User: How can a small helical binder cover a surface where greasy and aromatic side chains lie among charged groups and exposed backbone? The target is the bacterial ribosomal silencing factor RsfS.

Target sequence: MTLTKDIANLAIDKKAEKVVSIDLKGLTSITDHFLICSADTDVQIKAIADNIRKNTLTKPAKIEGYEKMNWIILDYIDVVVHIFKTIERDYYNLEKLWGDGKIITYSENDN

Starting minibinder, 82 residues: QFNPEQREIARRILILIELMLKQDDENIKKIKKLIKKIDKIKSVKKLEKLKEIVEEKYEKYLESGGEPPVDFDDIDFEELLQ

Modelled complex:
Amino acid sequence: MTLTKDIANLAIDKKAEKVVSIDLKGLTSITDHFLICSADTDVQIKAIADNIRKNTLTKPAKIEGYEKMNWIILDYIDVVVHIFKTIERDYYNLEKLWGDGKIITYSENDN
Amino acid sequence: QFNPEQREIARRILILIELMLKQDDENIKKIKKLIKKIDKIKSVKKLEKLKEIVEEKYEKYLESGGEPPVDFDDIDFEELLQ
């Protein structure tokens, strides 16, 4: 299993919405993948972030935004996890910016 | 190619630029150009300088409630690429 798929499944376990990954290889050298998901409440955002960081074999090199719960970033170096409040995700629309990348959508039926 | 330290700083810069993005095609083109310029900055000190500039823009963006859109045309990339 890839780290990206492992993270996606851990997000789905906590009922994250619209779990997608974007392959950024060839578009930038900053990272290889984004993993993007969302939820409506601070409690869900924290639950998703905690489930991912506690249950991945590798640990994130950096965590940002954890205290504010609007947009949490778990930086796994080659994968950057974005956990948004739903309204923040729709406003910033990283999927449109990176639309040239291959997008994979994850769902509960995949696990 | 960025090493891990360069990647960390450049990721923060990119994330902040994306946080200020409005959903239109013109801004997407500008951001893609910015990304290509950022990829060329190899000095950690120069990347940190750019990060501080972008962080200041983000703080002003939050104070204004996100209007008007932030302009990145005042960034001196010639200096940053030295």
């Amino acid at each position: 299993m890839t780290l990206t798929k492992d993270i996606a499944n851990l997000a789905i376990d906590k009922k994250a919405e619209k779990v997608v990954s974007i392959d950024l290889k060839g578009l930038t050298s900053i990272t290889d993948h984004f993993l993007i998901c969302s939820a409506d409440t601070d409690v869900q955002i924290k639950a998703i972030a905690d489930n991912i960081r506690k249950n991945t074999l590798t640990k994130p090199a950096k965590i940002e935004g954890y205290e504010k719960m609007n947009w949490i970033i778990l930086d796994y170096i080659d994968v950057v996890v974005h956990i948004f409040k739903t309204i923040e995700r729709d406003y910033y629309n990283l999927e449109k910016l990176w639309g040239d990348g291959k997008i994979i959508t994850y769902s509960e039926n995949d696990n | 190619q960025f090493n891990p330290e360069q990647r960390e700083i450049a990721r923060r810069i990119l994330i902040l630029i994306e946080l200020m993005l409005k959903q239109d095609d013109e801004n997407i083109k500008k951001i893609k150009k910015l990304i290509k310029k950022i990829d060329k900055i190899k000095s950690v000190k120069k990347l940190e300088k750019l990060k501080e500039i972008v962080e200041e823009k983000y703080e002003k963006y939050l104070e204004s409630g996100g209007e008007p859109p932030v302009d990145f045309d005042d960034i001196d990339f010639e200096e940053l690429l030295q």

Expert: It has to bury nonpolar surface while finding partners for the polar groups it shields from water. Every structure and outcome here is a computational prediction, with no binding measurements behind it.

At the start, the binder's first helix runs from target I30 and the acidic D32, D75 and D78 toward target W71 and Y92. A loop passes target N93, and the second helix returns along target K96, L97 and W98.

User: What does the first trial, G to W at position 66, do?

Expert: It ranks about the same, so the starting design remains the current lead. In this binder loop, glycine only grazes target Y91 and tryptophan only grazes target Y92, suggesting that the ring finds little to bury.

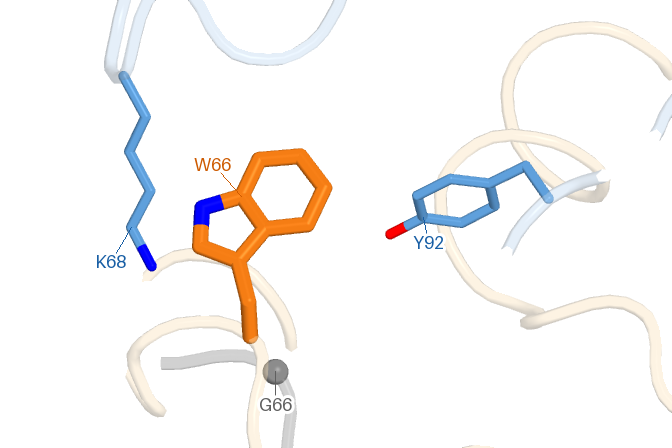
G to W at position 66 near target K68 and Y92, with the old binder overlaid on the new pose, the old residue gray, the new one orange and target residues blue. Here and below, any dashes link polar atoms that lie close in one sampled model; a bond that most other predictions lack is treated as absent in the text.

User: And Q to L at position 23?

Expert: The ranking is essentially unchanged, and the mutation is dropped. The loop glutamine rests against target N93, while leucine meets target Y92, L94 and L97. Binder L19 loses its backbone hydrogen bond to target Y92, which may offset the added nonpolar contact.

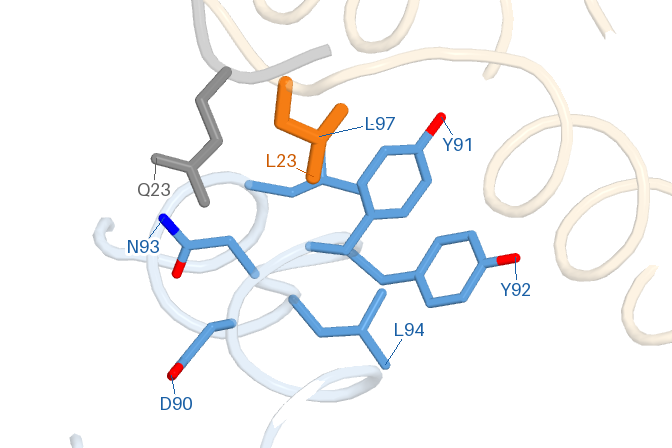
Q to L at position 23, with target Y92, N93, L94 and L97.

User: What about L to S at position 21?

Expert: This outperforms the start in silico and becomes the current lead. Either loop residue merely brushes target Y92, so local contacts do not explain the gain. Elsewhere, binder F2 picks up target S29 and I30, though other contacts disappear.

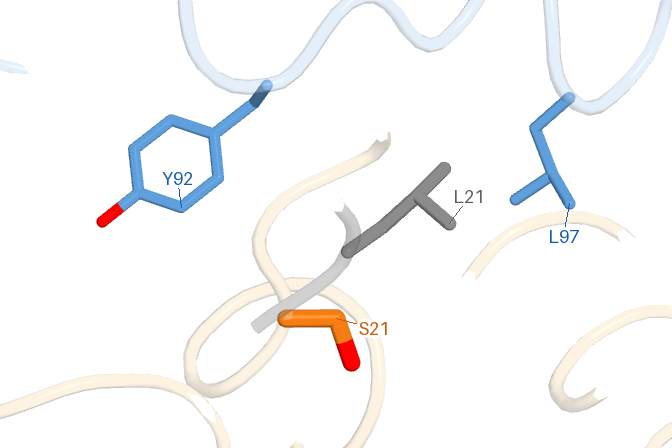
L to S at position 21, near target Y92 and L97.

User: Suppose S to W at position 21 comes with P to Y at position 68.

Expert: The pair ranks level with the current lead and is not kept. Unlike serine, W21 lies against target Y92 and L97 and hydrogen bonds to the Y92 backbone. Meanwhile, binder loop position 68 loses its contact with target Y91. The effects may cancel, but neither is isolated.

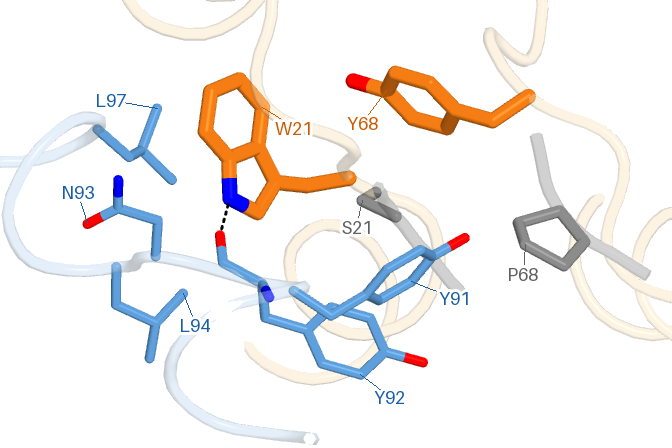
S to W at position 21 and P to Y at position 68, with target Y91, Y92 and L97.

User: How does L to R at position 19 fare?

Expert: The modelled interface improves, making this the current lead. Leucine, on the first helix, contacts target W71. Arginine retains that contact, reaches target I73, hydrogen bonds to the W71 backbone and forms a salt bridge with target E64. It probably suits this mixed patch because its hydrocarbon stem covers nonpolar surface while its charged tip finds polar partners.

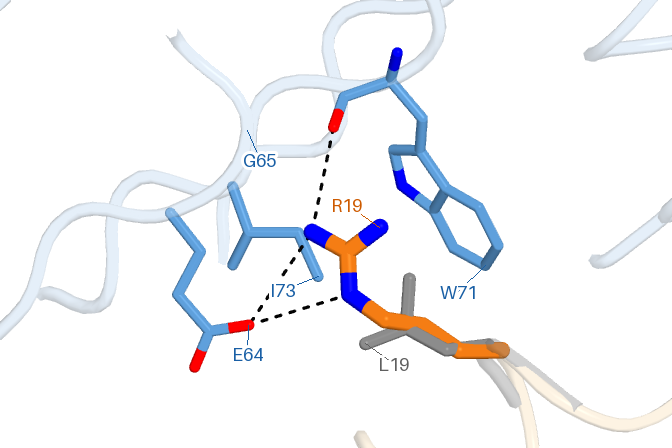
L to R at position 19, with target E64, W71 and I73.

User: What happens with R to Y at position 19?

Expert: It ranks lower, so R19 stays. Tyrosine still covers target W71 and I73, but the salt bridge and backbone hydrogen bond are gone. An aromatic ring apparently cannot make up for them.

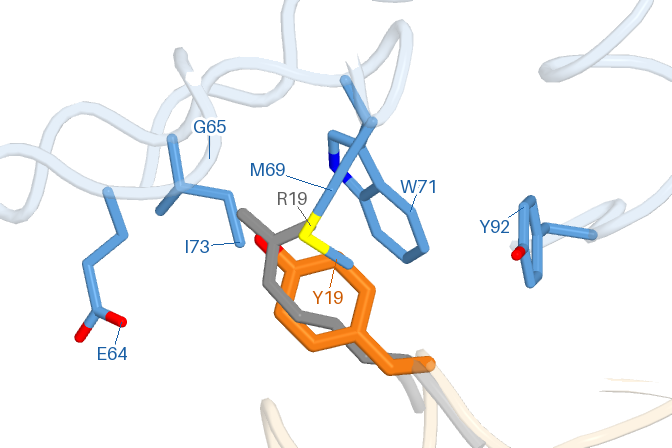
R to Y at position 19, among target E64, W71, I73 and Y92.

User: And S to M at position 21 together with Q to H at position 23?

Expert: This trial underperforms badly in silico, and neither mutation is kept. M21, like serine, hardly reaches target Y92. In the current lead, Q23 contacts target Y92, N93 and L97; histidine retains only Y92, adding a hydrogen bond to its backbone. These shifts do not clearly explain so large a drop, and neither mutation can be singled out.

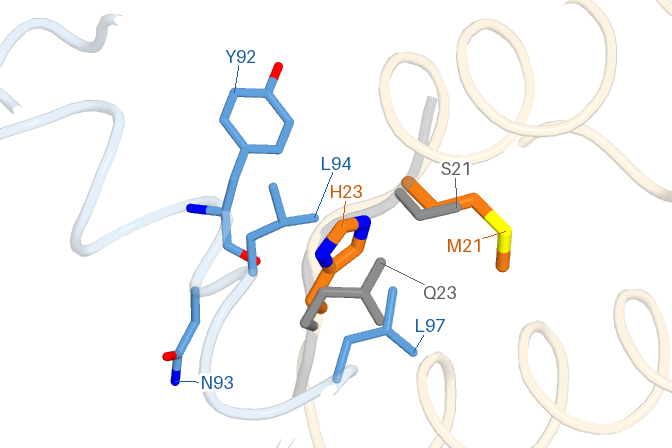
S to M at position 21 and Q to H at position 23, with target Y92, N93 and L97.

User: What does R to M at position 19 give?

Expert: It is predicted to destabilize the complex and is discarded. Methionine preserves the contacts with target W71 and I73 but cannot supply arginine's salt bridge or hydrogen bond. With no contacts changing elsewhere, this points to the value of the charged tip.

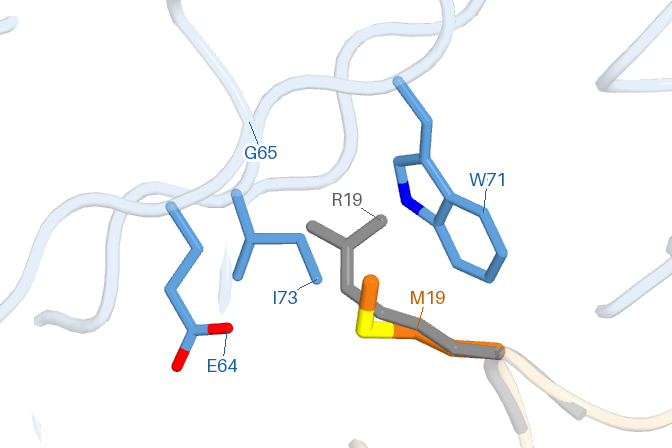
R to M at position 19, beside target E64, W71 and I73.

User: And R to H at position 19?

Expert: Histidine ranks lower too, leaving arginine in place. Shorter and usually neutral, it keeps contact with target W71 but gives up the backbone hydrogen bond along with target I73 and E64.

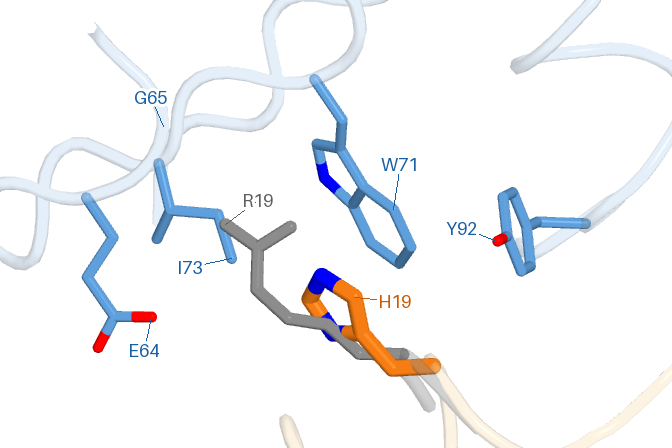
R to H at position 19, with target E64, W71, I73 and Y92.

User: How about L to Y at position 14?

Expert: That is expected to hurt, so L14 remains. Both residues reach target I30 and W98 from the first helix. However, binder A10 loses target I30 and binder E18 loses target F34. Despite new hydrogen bonds elsewhere, the larger ring may disturb its neighbours' fit.

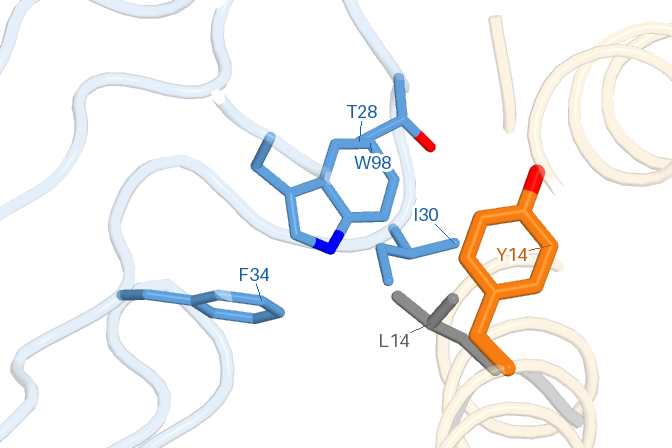
L to Y at position 14, with target I30, F34 and W98.

User: What comes of Q to G at position 23?

Expert: It is predicted to stabilize the complex and joins the current lead. Glutamine's contacts with target Y92, N93 and L97 give way to hydrogen bonds from the glycine backbone to the target Y91 backbone and to N93. Glycine allows backbone angles that other residues resist, which may let this loop settle against the target.

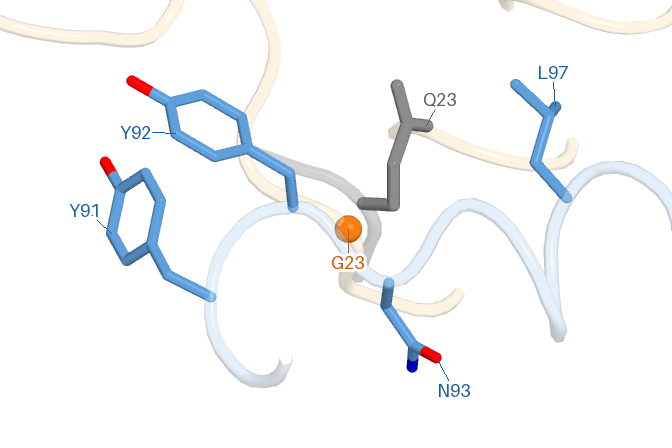
Q to G at position 23, near target Y91, Y92, N93 and L97.

User: What about I to H at position 38?

Expert: The modelled interface deteriorates sharply, and I38 is retained. On the second helix, isoleucine only skims target I30, whereas histidine sits against it; binder R19 also loses target I73. A polar ring may be costly in nonpolar surroundings, but the contacts alone do not explain the size of the drop.

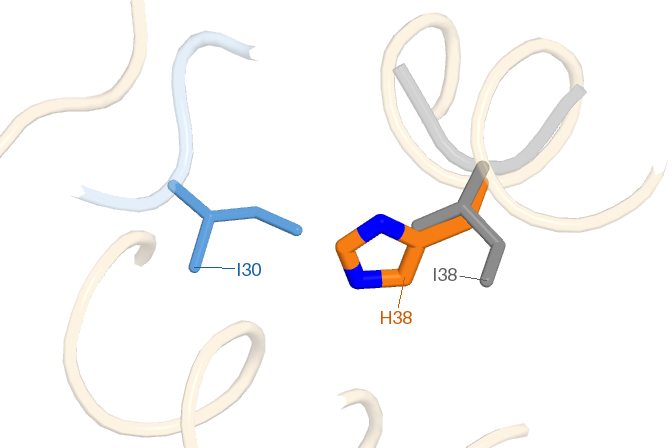
I to H at position 38, beside target I30.

User: And G to M at position 23?

Expert: Methionine underperforms in silico, so glycine stays. The new side chain touches target Y92, N93 and L97, but glycine's backbone hydrogen bonds vanish and binder K22 loses target Y91. Backbone pairing seems worth more here than side-chain coverage.

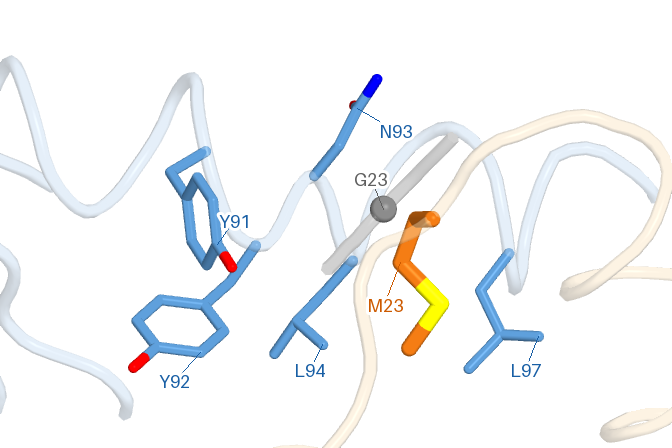
G to M at position 23, with target Y91, Y92, N93 and L97.

User: How does a trial combining F to M at position 2 and E to L at position 18 turn out?

Expert: It ranks higher, and both mutations enter the current lead. In the binder's opening loop, M2 keeps target S29 but lets go of I30. On the first helix, L18 contacts target F34 and L94 as glutamate does, without the hydrogen bond to target W98. Removing a charge from that greasy patch plausibly helps, though the credit cannot be assigned to either mutation.

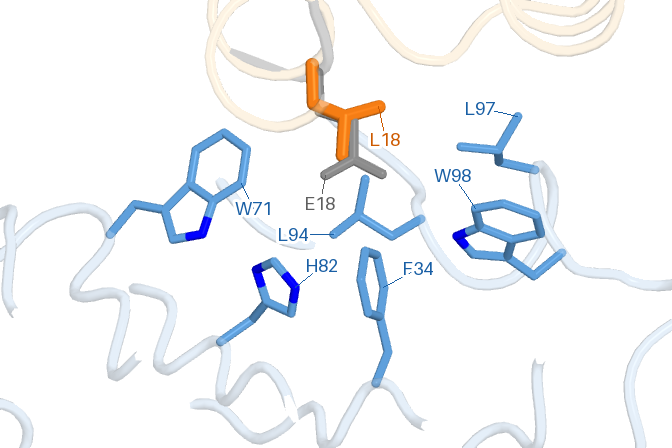
E to L at position 18, among target F34, L94, L97 and W98.

User: What follows from L to F at position 18?

Expert: The mutation is expected to hurt and is left out. Phenylalanine adds target L97 to F34 and L94, yet binder A10 loses target I30 and binder R19 loses target I73. As at position 14, extra bulk may unsettle the helix.

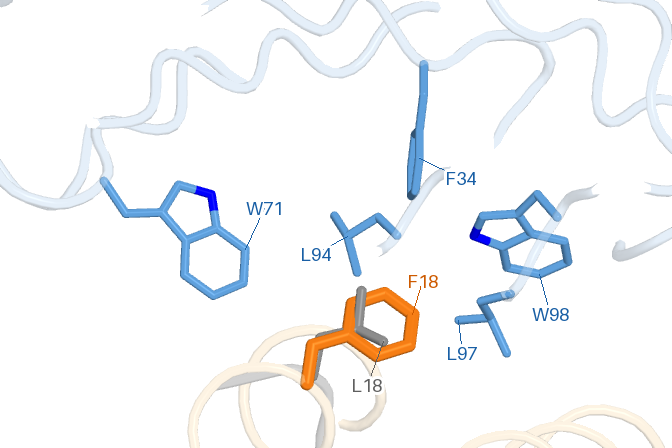
L to F at position 18, with target F34, L94 and L97.

User: And D to E at position 39?

Expert: There is no appreciable change in rank, so D39 stays. From the second helix, either acid touches target T28 and hydrogen bonds to it and to the target S29 backbone. The extra length appears to be tolerated.

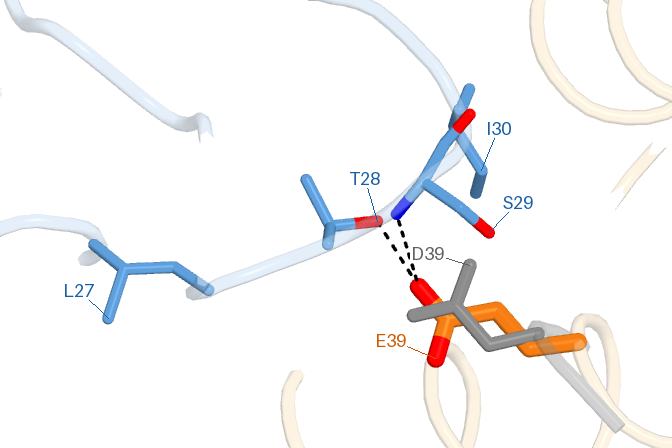
D to E at position 39, near target T28 and S29.

User: What does R to P at position 12 do?

Expert: It performs about equally in silico and is not adopted. Arginine, on the first helix, forms a salt bridge with target E64 but also lies near the positive target K62. Proline has no consistent target contact. Losing attraction and repulsion together may balance out, and proline's usual cost to a helix is not evident in the ranking.

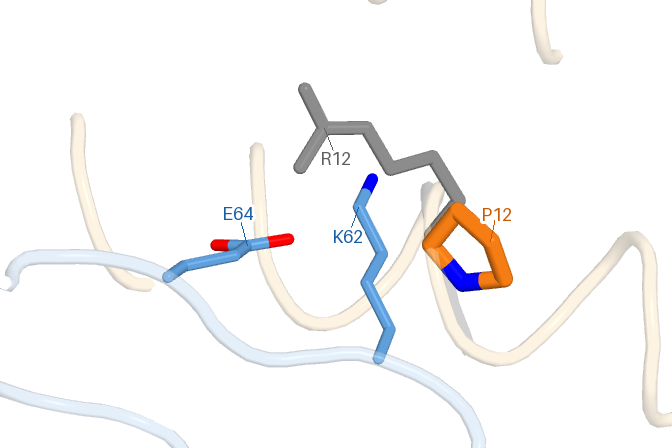
R to P at position 12, with target K62 and E64.

User: Which design comes out best overall?

Expert: It carries F to M at position 2, E to L at position 18, L to R at position 19, L to S at position 21 and Q to G at position 23. It ranks far higher than the start, and its interface is predicted with confidence.

Final sequence: QMNPEQREIARRILILILRMSKGDDENIKKIKKLIKKIDKIKSVKKLEKLKEIVEEKYEKYLESGGEPPVDFDDIDFEELLQ

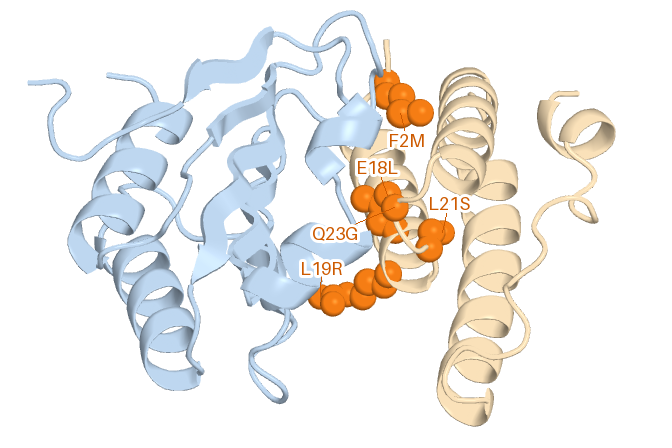
The whole final complex, with the target pale blue, the binder pale orange and side chains that differ from the start as orange spheres.

User: So what does this target want from a binder?

Expert: The predictions favor a helix that places arginines at the target's acids and aliphatic residues on its greasy surface. Binder R7 pairs with target D32 and D78, and binder R11 with target D75, although neither arginine is varied here. At binder position 19, arginine ranks above L, Y, M and H, probably because it engages target E64 and the W71 backbone while covering nonpolar surface. Binder A10, L14, I15 and L18 supply the nonpolar face over target I30, I73, F34 and L94.

In the binder's loop, the predictions favor glycine at 23 for backbone hydrogen bonding, and serine over leucine at 21 for unclear reasons. On its second helix, I28, I31 and I35 cover target L97 and W98, while binder D25 and K32 pair with target K96 and D100, all untested by mutation. Either acid serves at binder position 39.

The changes to avoid in the binder are tyrosine at 14, phenylalanine at 18, histidine at 38, and giving up R19 or G23. In these models, a larger side chain that touches more of the target often gains nothing when neighbouring contacts or hydrogen bonds are lost in exchange.